Recognition of a probable Fe(2+)-trafficking protein by an antibody Fv

The target is a probable Fe(2+)-trafficking protein: MSRTVFCHYQQSDAEGLDFVPYPGELGQRIFAHIGKTAWQAWLAHQTMLINENRLSPRDPKHRAFLETELQKFLFERNADKPDGYVAPLGEE

The starting binder is an antibody Fv: VH: QVQLVQSGAEVKKPGASVKVSCKAFGYTFTDYDIHWVRQAPGQGLEWVGWINRDGSGTNYAQKFQGRVTMTRDTSISTAYMELSRLRSDDTAVYYCARHDQNQLSLDIWGQGTMVTVSS VL: DIQMTQSPSSVSASVGDRVTIACRASESVYQYLNWYQQRPGKAPQLLIYAADKLHSGVPSRFSGSGSGTDFTLTINSLQPEDFATYYCQQDWGDESTFGGGTKLEIK

A model of the two together, with the target as the first chain:
Amino acid sequence: MSRTVFCHYQQSDAEGLDFVPYPGELGQRIFAHIGKTAWQAWLAHQTMLINENRLSPRDPKHRAFLETELQKFLFERNADKPDGYVAPLGEE
Amino acid sequence: QVQLVQSGAEVKKPGASVKVSCKAFGYTFTDYDIHWVRQAPGQGLEWVGWINRDGSGTNYAQKFQGRVTMTRDTSISTAYMELSRLRSDDTAVYYCARHDQNQLSLDIWGQGTMVTVSS
Amino acid sequence: DIQMTQSPSSVSASVGDRVTIACRASESVYQYLNWYQQRPGKAPQLLIYAADKLHSGVPSRFSGSGSGTDFTLTINSLQPEDFATYYCQQDWGDESTFGGGTKLEIK
């Protein structure tokens, strides 16, 4: 039995993560509001950012950049959607 | 073949410095960070620090702060670790390892360089 | 820094056995936990990254599990070539740290 969350990225119910994937309040927000599929989409996007911008994730400046992009990718694409509305995966 | 090849064994006296080299083969050197890890005889692994892919950033374990300097020369695909003010408990094998920025793991290791500090 | 505690420090087992090795972090490292195998006289080799991802070329009898502070490496159907020392490593904190190691002896 997996847990279900309303995924803010997908704007629909989705299978939730099995653990908190990131530190702090942002990590708790991801755990509560982001599904597994959306998290995997972020990881793919992060790979692109690392390669395109030649980042080293252990570098504090690069980690801070990646955290900002994480928040934008997962939460800021769909921030203005109507309450409770469910949209198909992949809508912007 | 992807590999890291390190400089040969060193014997040093207390108070001296050592500079270990680590040359990369078979991959784009500037796509990866380099970490350094040491292992005293019969002991476990100890992280020393890292240098990022373009050499613009480093971080060292607190116990080595002020004694270690990590650099890299992209023109010859080589990373360096210099440890100064050596003491007998610095006797160890020193490894360089490639850090994959996406996996966040040390996926390729050098063969190790034995540094012996004795009077 | 984040301390990593491995247990047991050594284990003896027979070919074909299932072996589990535990690693505990002093504070959460989330899934940023790697496992390495080191044969005597050789450099370490990556087995598992991100707690449960199998590194390329590593046999499927190796598996990792856990997140946060408690992690396990499992070797199913132990083979003679698995005689080695195993290390966990966290890659989350400002300083990376390794567990003390677990020596696996095959009898």
């Amino acid at each position: 039995m997996s847990r279900t969350v309303f995924c803010h990225y997908q704007q629909s119910d989705a299978e939730g993560l099995d653990f908190v994937p990131y530190p702090g309040e942002l990590g708790q927000r991801i755990f509560a509001h982001i599904g597994k599929t959306a998290w995997q989409a972020w990881l793919a996007h992060q790979t692109m950012l690392i390669n395109e911008n030649r980042l080293s994730p252990r570098d504090p400046k690069h980690r801070a950049f990646l955290e900002t992009e994480l928040q934008k990718f997962l939460f800021e694409r769909n921030a203005d959607k109507p309450d409770g509305y469910v949209a198909p995966l992949g809508e912007e | 073949q992807v590999q890291l090849v390190q400089s040969g064994a060193e014997v040093k006296k207390p108070g001296a410095s050592v500079k270990v080299s680590c040359k990369a083969f078979g991959y784009t050197f500037t796509d990866y960070d380099i970490h350094w890890v040491r292992q005293a005889p019969g002991q476990g692994l100890e992280w020393v620090g890292w240098i990022n892919r373009d050499g613009s950033g480093t971080n060292y374990a607190q116990k080595f702060q002020g004694r270690v300097t990590m650099t890299r020369d992209t023109s010859i695909s080589t990373a360096y670790m210099e440890l100064s003010r050596l003491r007998s408990d610095d006797t160890a094998v020193y490894y360089c390892a490639r850090h994959d920025q996406n996996q966040l793991s040390l996926d390729i290791w050098g063969q190790g360089t034995m540094v012996t500090v004795s009077s | 820094d984040i301390q990593m505690t491995q247990s047991p420090s050594s284990v003896s087992a027979s070919v074909g056995d299932r072996v589990t090795i535990a690693c505990r972090a002093s504070e959460s490292v989330y899934q940023y936990l790697n496992w390495y195998q080191q044969r005597p006289g050789k450099a370490p080799q990556l087995l598992i990254y991100a707690a449960d991802k199998l590194h390329s070329g590593v046999p499927s009898r190796f598996s990792g599990s856990g997140s946060g502070t408690d992690f396990t490496l499992t070797i199913n159907s132990l083979q003679p070539e698995d005689f080695a020392t195993y290390y966990c490593q966290q890659d989350w904190g400002d300083e990376s740290t390794f567990g003390g190691g677990t020596k696996l002896e095959i009898k």

The site comprises a target loop from Arg54 to Asp59, the helical residues Thr47, Ile50 and Arg63, and a largely nonpolar loop from Phe19 to Pro23. The heavy chain (VH) covers the first loop, the light chain (VL) covers the second, and both touch Arg58. Binder residues carry their chain label and are numbered sequentially along each chain; unlabeled residues belong to the target. All structures and effects on binding are computed, and none has been tested by experiment.

The first trial makes VH p.Arg53Gly + VL p.Gln31Leu + VL p.Gly93Phe. VH Arg53 lies against Arg54 and hydrogen-bonds to Leu55 and Ser56, VL Gln31 touches Phe19, and the VL Gly93 backbone bonds to Arg58. With these changes, predicted binding goes down. Both VL replacements keep their contacts, but VH Gly53 has no lasting partner, and neighboring bonds to Arg54 and Asp59 disappear. Removing the arginine is the likeliest cause.

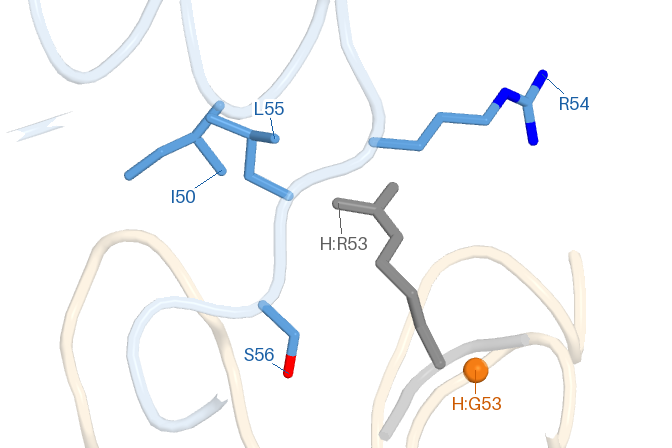
VH p.Arg53Gly near Arg54, Leu55 and Ser56, with the old side chain gray, the new residue orange and target residues blue. In every panel, a dashed line is a polar contact in that particular model; only those that persist from model to model count as bonds in the text.

The second trial makes VH p.Trp50Lys + VH p.Asn102Ile. The tryptophan rests on Arg58 and Asp59, and the asparagine hydrogen-bonds to Thr47. Placed in the starting design, the pair shifts predicted binding favorably, giving a new running best. VH Lys50 touches only Arg58, whereas VH Ile102 meets both Thr47 and Ile50. VH Asn52 also settles against Ser56 and Asp59. Nonpolar contact with the helix may be worth more than the hydrogen bond it replaces, although neither change is tested alone.

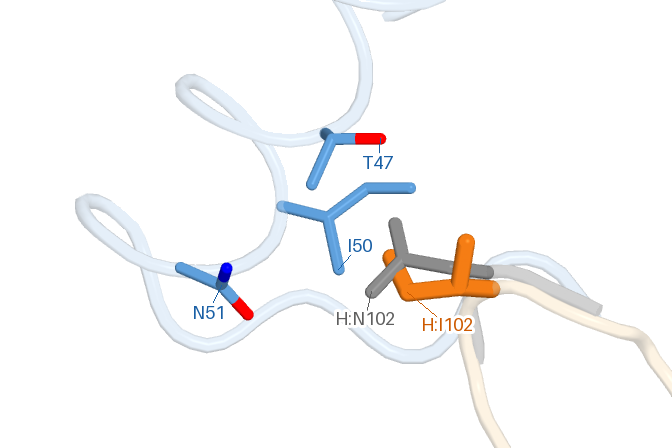
VH p.Asn102Ile beside Thr47, Ile50 and Asn51.

The third trial makes VH p.Asp33Asn + VH p.Asn52Glu + VL p.Tyr32Phe. VH Asp33 hydrogen-bonds to Ser56 and VH Asn52 to Asp59, while VL Tyr32 grazes Pro21. Given these changes, expected binding is greatly diminished. No reliable arrangement of the complex emerges, so the new contacts are unknown. Repulsion between the glutamate and Asp59 is plausible, as is a weakened bond to Ser56.

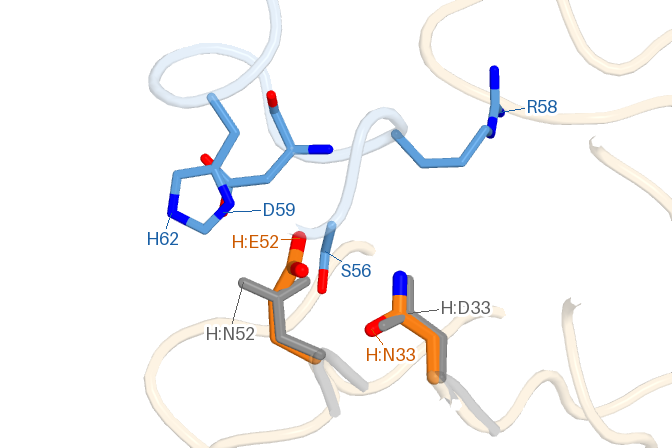
VH p.Asn52Glu + VH p.Asp33Asn, overlaid on the earlier pose near Ser56, Arg58 and Asp59.

The fourth trial makes VH p.Thr30Tyr + VH p.His99Trp. The threonine bonds to Arg54 through both backbone and side chain, and the histidine lies against Arg58. As a result of the changes, predicted affinity is lost. Both new rings touch the same partners, but the side-chain bond to Arg54 goes, as does a backbone bond from VL Trp92 to Arg58. These losses may outweigh a new bond from VH Arg53 to the Ile50 backbone.

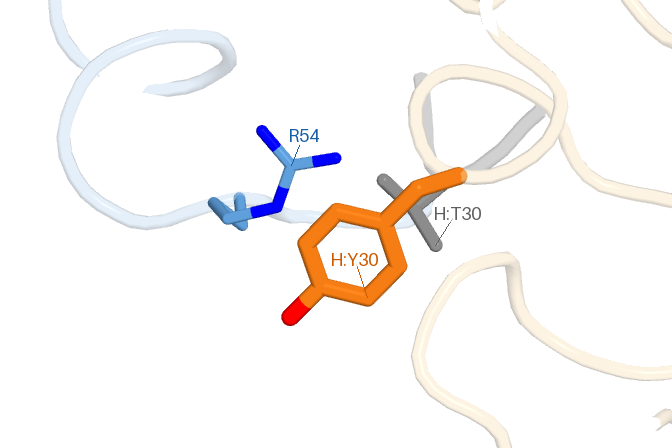
VH p.Thr30Tyr beside Arg54.

The fifth trial assesses VH p.Gly57Ser + VH p.Gln101Asn + VH p.Ile102Leu. The glycine brushes Asp59, the glutamine rests on Pro57, and the isoleucine covers Thr47 and Ile50. This variant's modeled binding is far weaker than that of the running best. It cannot be placed on the target with confidence, so no contacts explain why such modest changes cost so much.

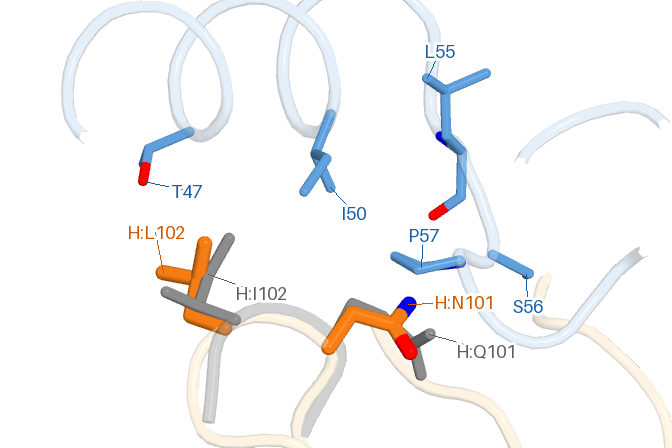
VH p.Ile102Leu + VH p.Gln101Asn, overlaid on the earlier pose near Thr47, Ile50 and Pro57.

The sixth trial makes VH p.Asn52Ser + VH p.Arg53Gly, replacing neighbors that together hydrogen-bond to Leu55, Ser56 and Asp59. Carrying these changes, the binder is predicted to interact far more weakly than the running best. Its position on the target is uncertain, but shortening both residues probably removes much of the hold on this loop.

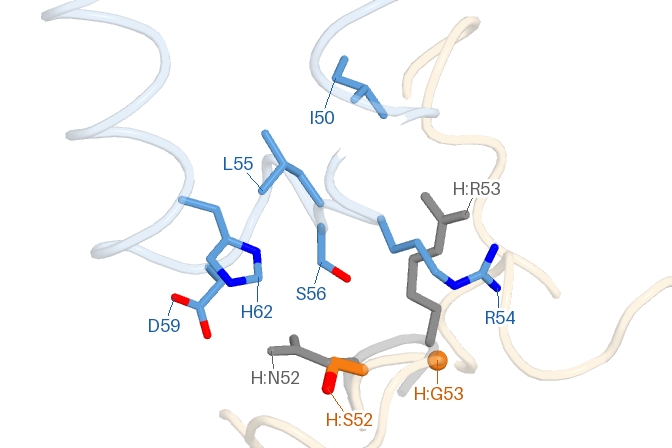
VH p.Arg53Gly + VH p.Asn52Ser, overlaid on the earlier pose near Leu55, Ser56 and Asp59.

The seventh trial makes VH p.Arg53Gly + VL p.Asp91Asn + VL p.Asp94Gly. VH Arg53 bonds to the Leu55 backbone, VL Asp91 forms a salt bridge with Arg58, and VL Asp94 only skims Arg58. With these changes, predicted binding falls sharply, and no dependable complex is obtained. Losing the arginine together with two negative charges near Arg58 could loosen the loop from both chains at once.

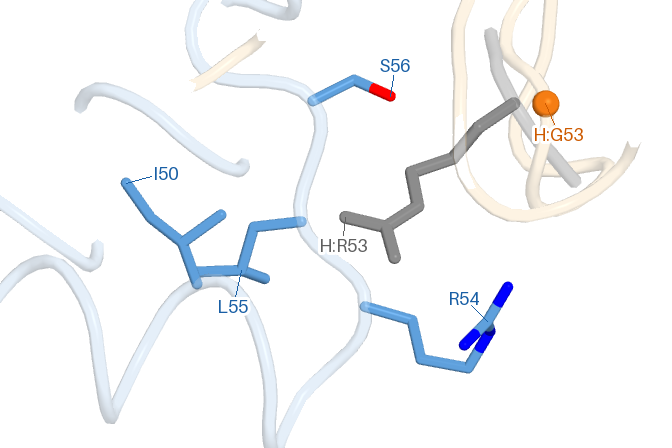
VH p.Arg53Gly, overlaid on the earlier pose near Arg54, Leu55 and Ser56.

The eighth trial makes VH p.Lys50Trp + VH p.Ile102Leu + VH p.Leu104Asp + VL p.Glu95Asp. VH Lys50 touches Arg58, VH Ile102 the helix and VH Leu104 Pro57, while VL Glu95 hardly reaches Arg58. Placed in the running best, the set shifts predicted binding unfavorably. VH Trp50 regains Asp59 and VH Leu102 still meets Thr47 and Ile50, but VH Asp104 nearly loses Pro57, and VH Thr30 loses a bond to Arg54. A short, charged side chain is probably a poor partner for the nonpolar proline ring.

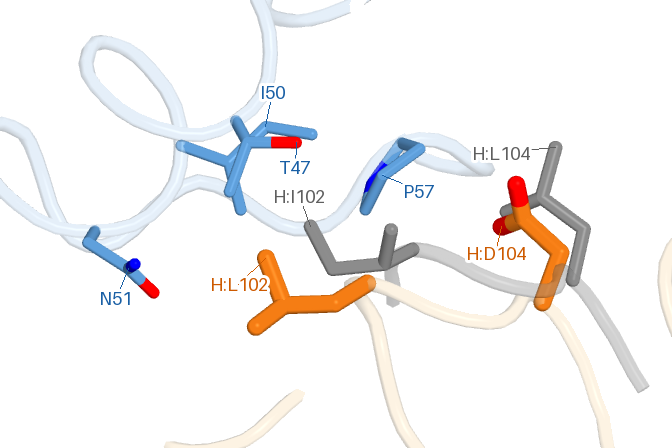
VH p.Ile102Leu + VH p.Leu104Asp beside Thr47, Ile50 and Pro57.

The ninth trial makes VH p.Lys50Trp + VH p.His99Tyr + VH p.Gln101Asn + VL p.Trp92Tyr. The lysine and histidine touch Arg58 and the glutamine Pro57; VL Trp92 rests on Pro23 and Arg63, with backbone bonds to Arg58 and Arg63. Given these changes, expected binding is improved, and all are carried forward. VH Trp50 spans Arg58 and Asp59, VH Tyr99 lies against Arg58, and VH Asn101 meets Ser56 as well as Pro57. VL Tyr92 keeps only Pro23. Aromatic rings suit arginine's flat, charged group, which may contribute to the gain.

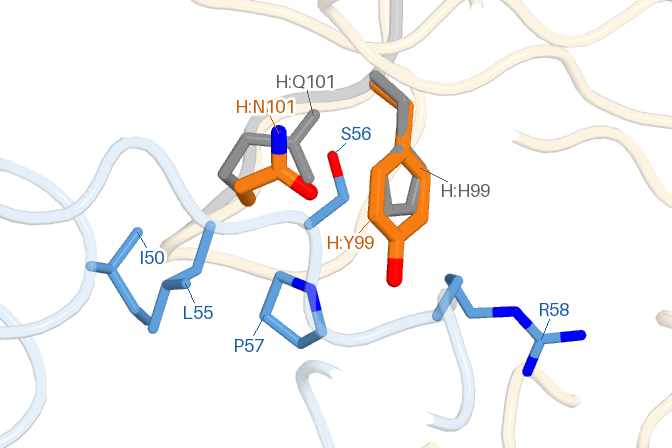
VH p.Gln101Asn + VH p.His99Tyr beside Ser56, Pro57 and Arg58.

The tenth trial makes VH p.Trp50Tyr + VH p.Tyr99Phe + VL p.Tyr32Ile + VL p.Asp94Arg. Both VH rings and the VL Asp94 backbone engage Arg58, while VL Tyr32 brushes Pro21 through Pro23. As a result of the changes, computed affinity is lost. The Arg58 contacts persist, but VH Tyr50 misses Asp59, VH Asn52 loses its bond there, and VL Ile32 makes no stable contact. Releasing Asp59 and adding positive charge near Arg58 may both hurt.

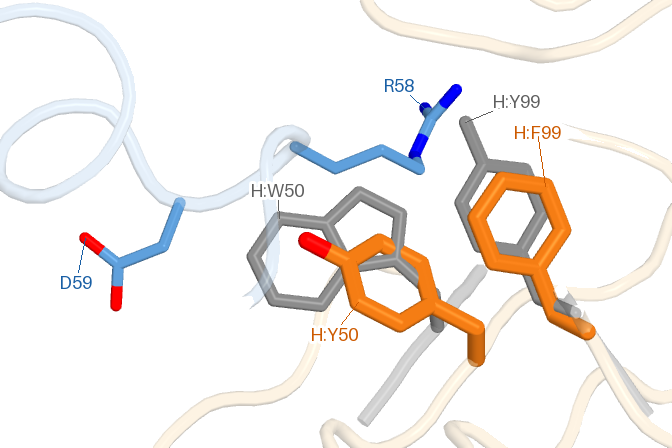
VH p.Trp50Tyr + VH p.Tyr99Phe beside Arg58 and Asp59.

The eleventh trial assesses VL p.Tyr30Leu + VL p.Asp52Ser. The tyrosine covers Val20, Tyr22 and Pro23, and the aspartate has no consistent target partner. This variant's predicted binding is about on par with that of the running best, which is retained. VL Leu30 covers the same residues and VL Ser52 stays out of contact, suggesting that this patch needs nonpolar surface but not necessarily a ring.

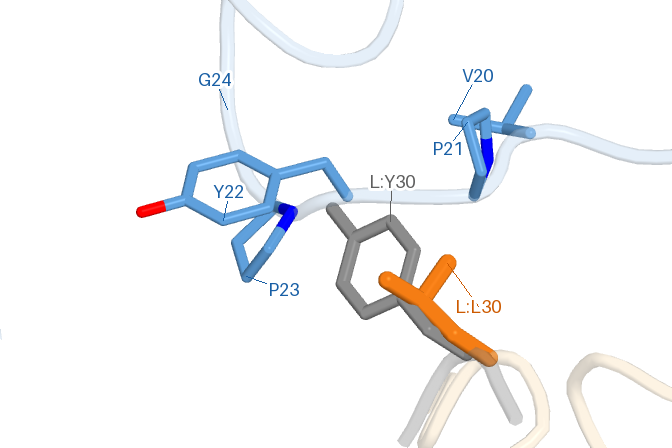
VL p.Tyr30Leu beside Val20, Tyr22 and Pro23.

The twelfth trial makes VH p.Tyr99His + VH p.Ile102Leu + VL p.Asp91Asn + VL p.Tyr92Trp. VH Tyr99 and VL Asp91 hold Arg58, VH Ile102 meets Thr47 and Ile50, and VL Tyr92 touches Pro23. Carrying these changes, the binder forms a weaker modeled interaction than the running best. Each position keeps its partners, and VL Trp92 adds a backbone bond to Arg63, but VL Asn91 offers Arg58 a neutral hydrogen bond in place of the salt bridge. That lost charge pairing is one likely contributor.

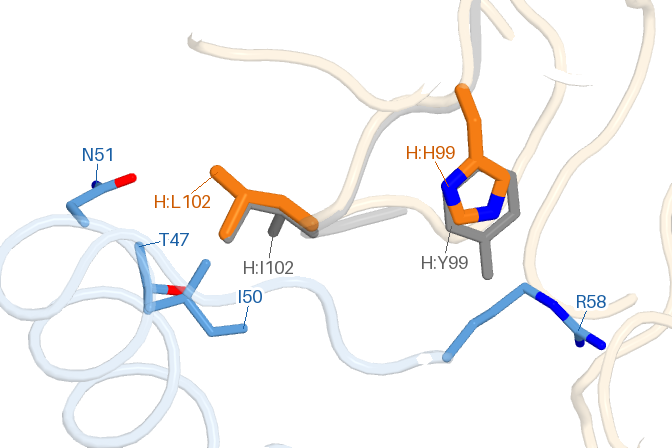
VH p.Ile102Leu + VH p.Tyr99His beside Thr47, Ile50 and Arg58.

The thirteenth trial makes VH p.Asn52Met + VL p.Gln31Leu + VL p.Asp94Tyr. The asparagine bonds to Asp59, the glutamine touches Phe19, and the aspartate's backbone bonds to Arg58. With these changes, predicted binding stays roughly put, and they are not kept. The VL replacements preserve their contacts, and VH Met52 lies against Ser56, Asp59 and His62. Its broader contact may offset hydrogen bonds lost at Asp59, Arg54 and Arg58.

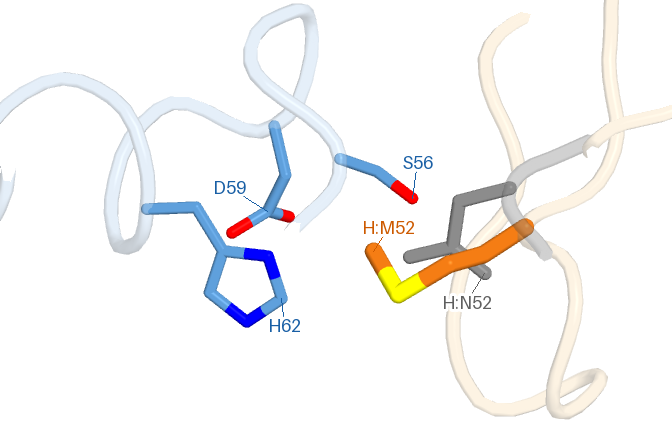
VH p.Asn52Met beside Ser56, Asp59 and His62.

The fourteenth trial makes VH p.Asp31Glu + VH p.Asn52Ser + VH p.Arg53Ala. The aspartate forms a salt bridge with Arg54, and the other two bond to Asp59, Leu55 and Ser56. Placed in the running best, the set shifts computed binding unfavorably. VH Glu31 loses the salt bridge despite keeping its charge, and VH Ser52 and VH Ala53 merely graze Ser56. The small side chains appear unable to secure the loop.

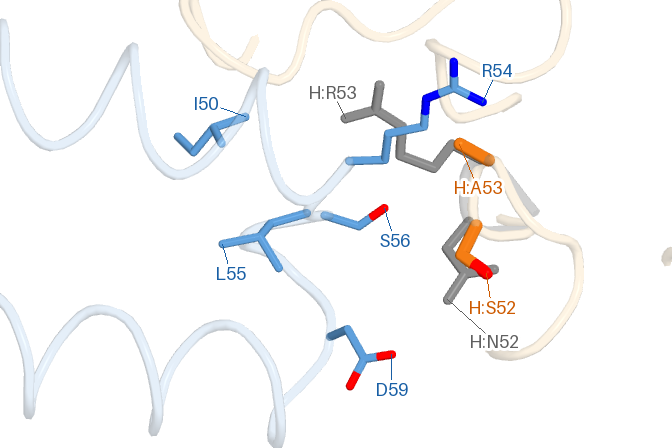
VH p.Arg53Ala + VH p.Asn52Ser near Arg54, Ser56 and Asp59.

The fifteenth trial makes VH p.Gly57Ser + VL p.Tyr30Leu + VL p.Gly93Ser. VH Gly57 skims Asp59, VL Tyr30 covers Val20, Tyr22 and Pro23, and the VL Gly93 backbone bonds to Arg58. Given these changes, expected binding is improved, and the variant becomes the running best. The leucine keeps the same partners, and both serines touch the target only lightly. Elsewhere, VH His35 now meets Arg58 and VL Asp94 forms a salt bridge with Arg63, while VL Asp91 keeps only its salt bridge. Since the earlier variant with VL Leu30 shows no predicted gain, the serines may help indirectly by adjusting the loops.

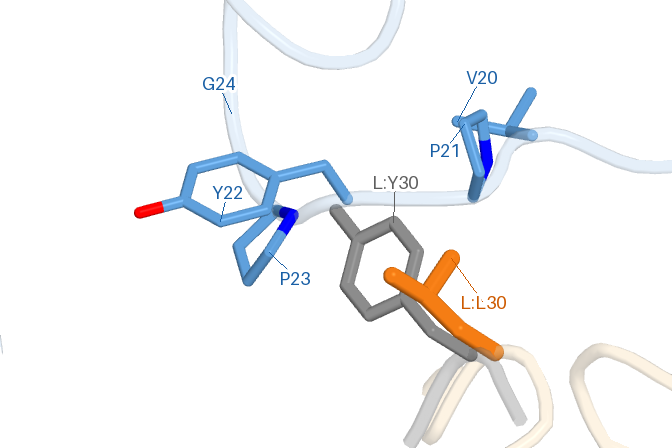
VL p.Tyr30Leu beside the target loop from Val20 to Gly24.

The sixteenth trial makes VH p.Asp33Thr + VH p.Arg53Trp + VH p.Ser57Tyr. The aspartate bonds to Ser56, the arginine bonds to the Leu55 backbone, and the serine brushes Asp59. As a result of the changes, much predicted affinity is lost. The modeled complex is too uncertain to read, but lost hydrogen bonds and crowding by two large rings are plausible causes.

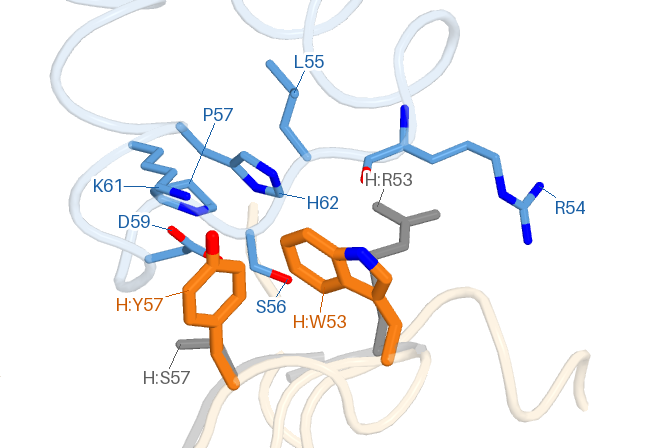
VH p.Arg53Trp + VH p.Ser57Tyr, overlaid on the earlier pose near Arg54, Leu55 and Asp59.

The best design overall comes from the fifteenth trial: VH: QVQLVQSGAEVKKPGASVKVSCKAFGYTFTDYDIHWVRQAPGQGLEWVGWINRDGSSTNYAQKFQGRVTMTRDTSISTAYMELSRLRSDDTAVYYCARYDNIQLSLDIWGQGTMVTVSS VL: DIQMTQSPSSVSASVGDRVTIACRASESVLQYLNWYQQRPGKAPQLLIYAADKLHSGVPSRFSGSGSGTDFTLTINSLQPEDFATYYCQQDYSDESTFGGGTKLEIK

It differs from the start by VH p.Gly57Ser + VH p.His99Tyr + VH p.Gln101Asn + VH p.Asn102Ile + VL p.Tyr30Leu + VL p.Trp92Tyr + VL p.Gly93Ser. Its interface is modeled with confidence, and its predicted binding is far better than that of the starting design.

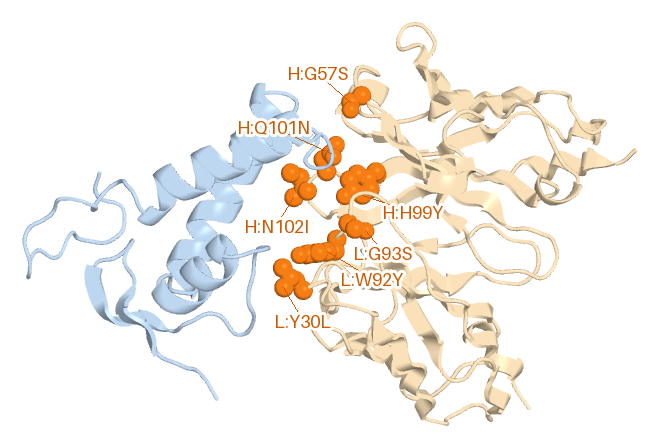
The whole final complex, with the target pale blue, the binder pale orange and side chains that differ from the start as orange spheres.

The predictions favor a binder that surrounds the loop from Arg54 to Asp59, although every trial combines changes, so individual preferences are inferences. Arg58 is best served by aromatic VH Trp50 and VH Tyr99 with acidic VL Asp91, and Arg63 by acidic VL Asp94. Polar side chains secure the rest: VH Thr30 to Arg54, VH Arg53 to the Leu55 backbone, VH Asp33 to Ser56, and VH Asn52 to Asp59, where methionine also appears tolerated. Nonpolar side chains suit the surrounding surface, with VH Ile102 on Thr47 and Ile50, VH Leu104 on Pro57, and leucine or tyrosine at VL position 30 on Val20, Tyr22 and Pro23.

The predictions disfavor every variant that replaces VH Arg53, despite its closeness to the like-charged Arg54. They also argue against replacing VH Asp33, neutralizing VL Asp91, or placing serine or glutamate at VH position 52, leucine at VH position 102 or an acid against Pro57.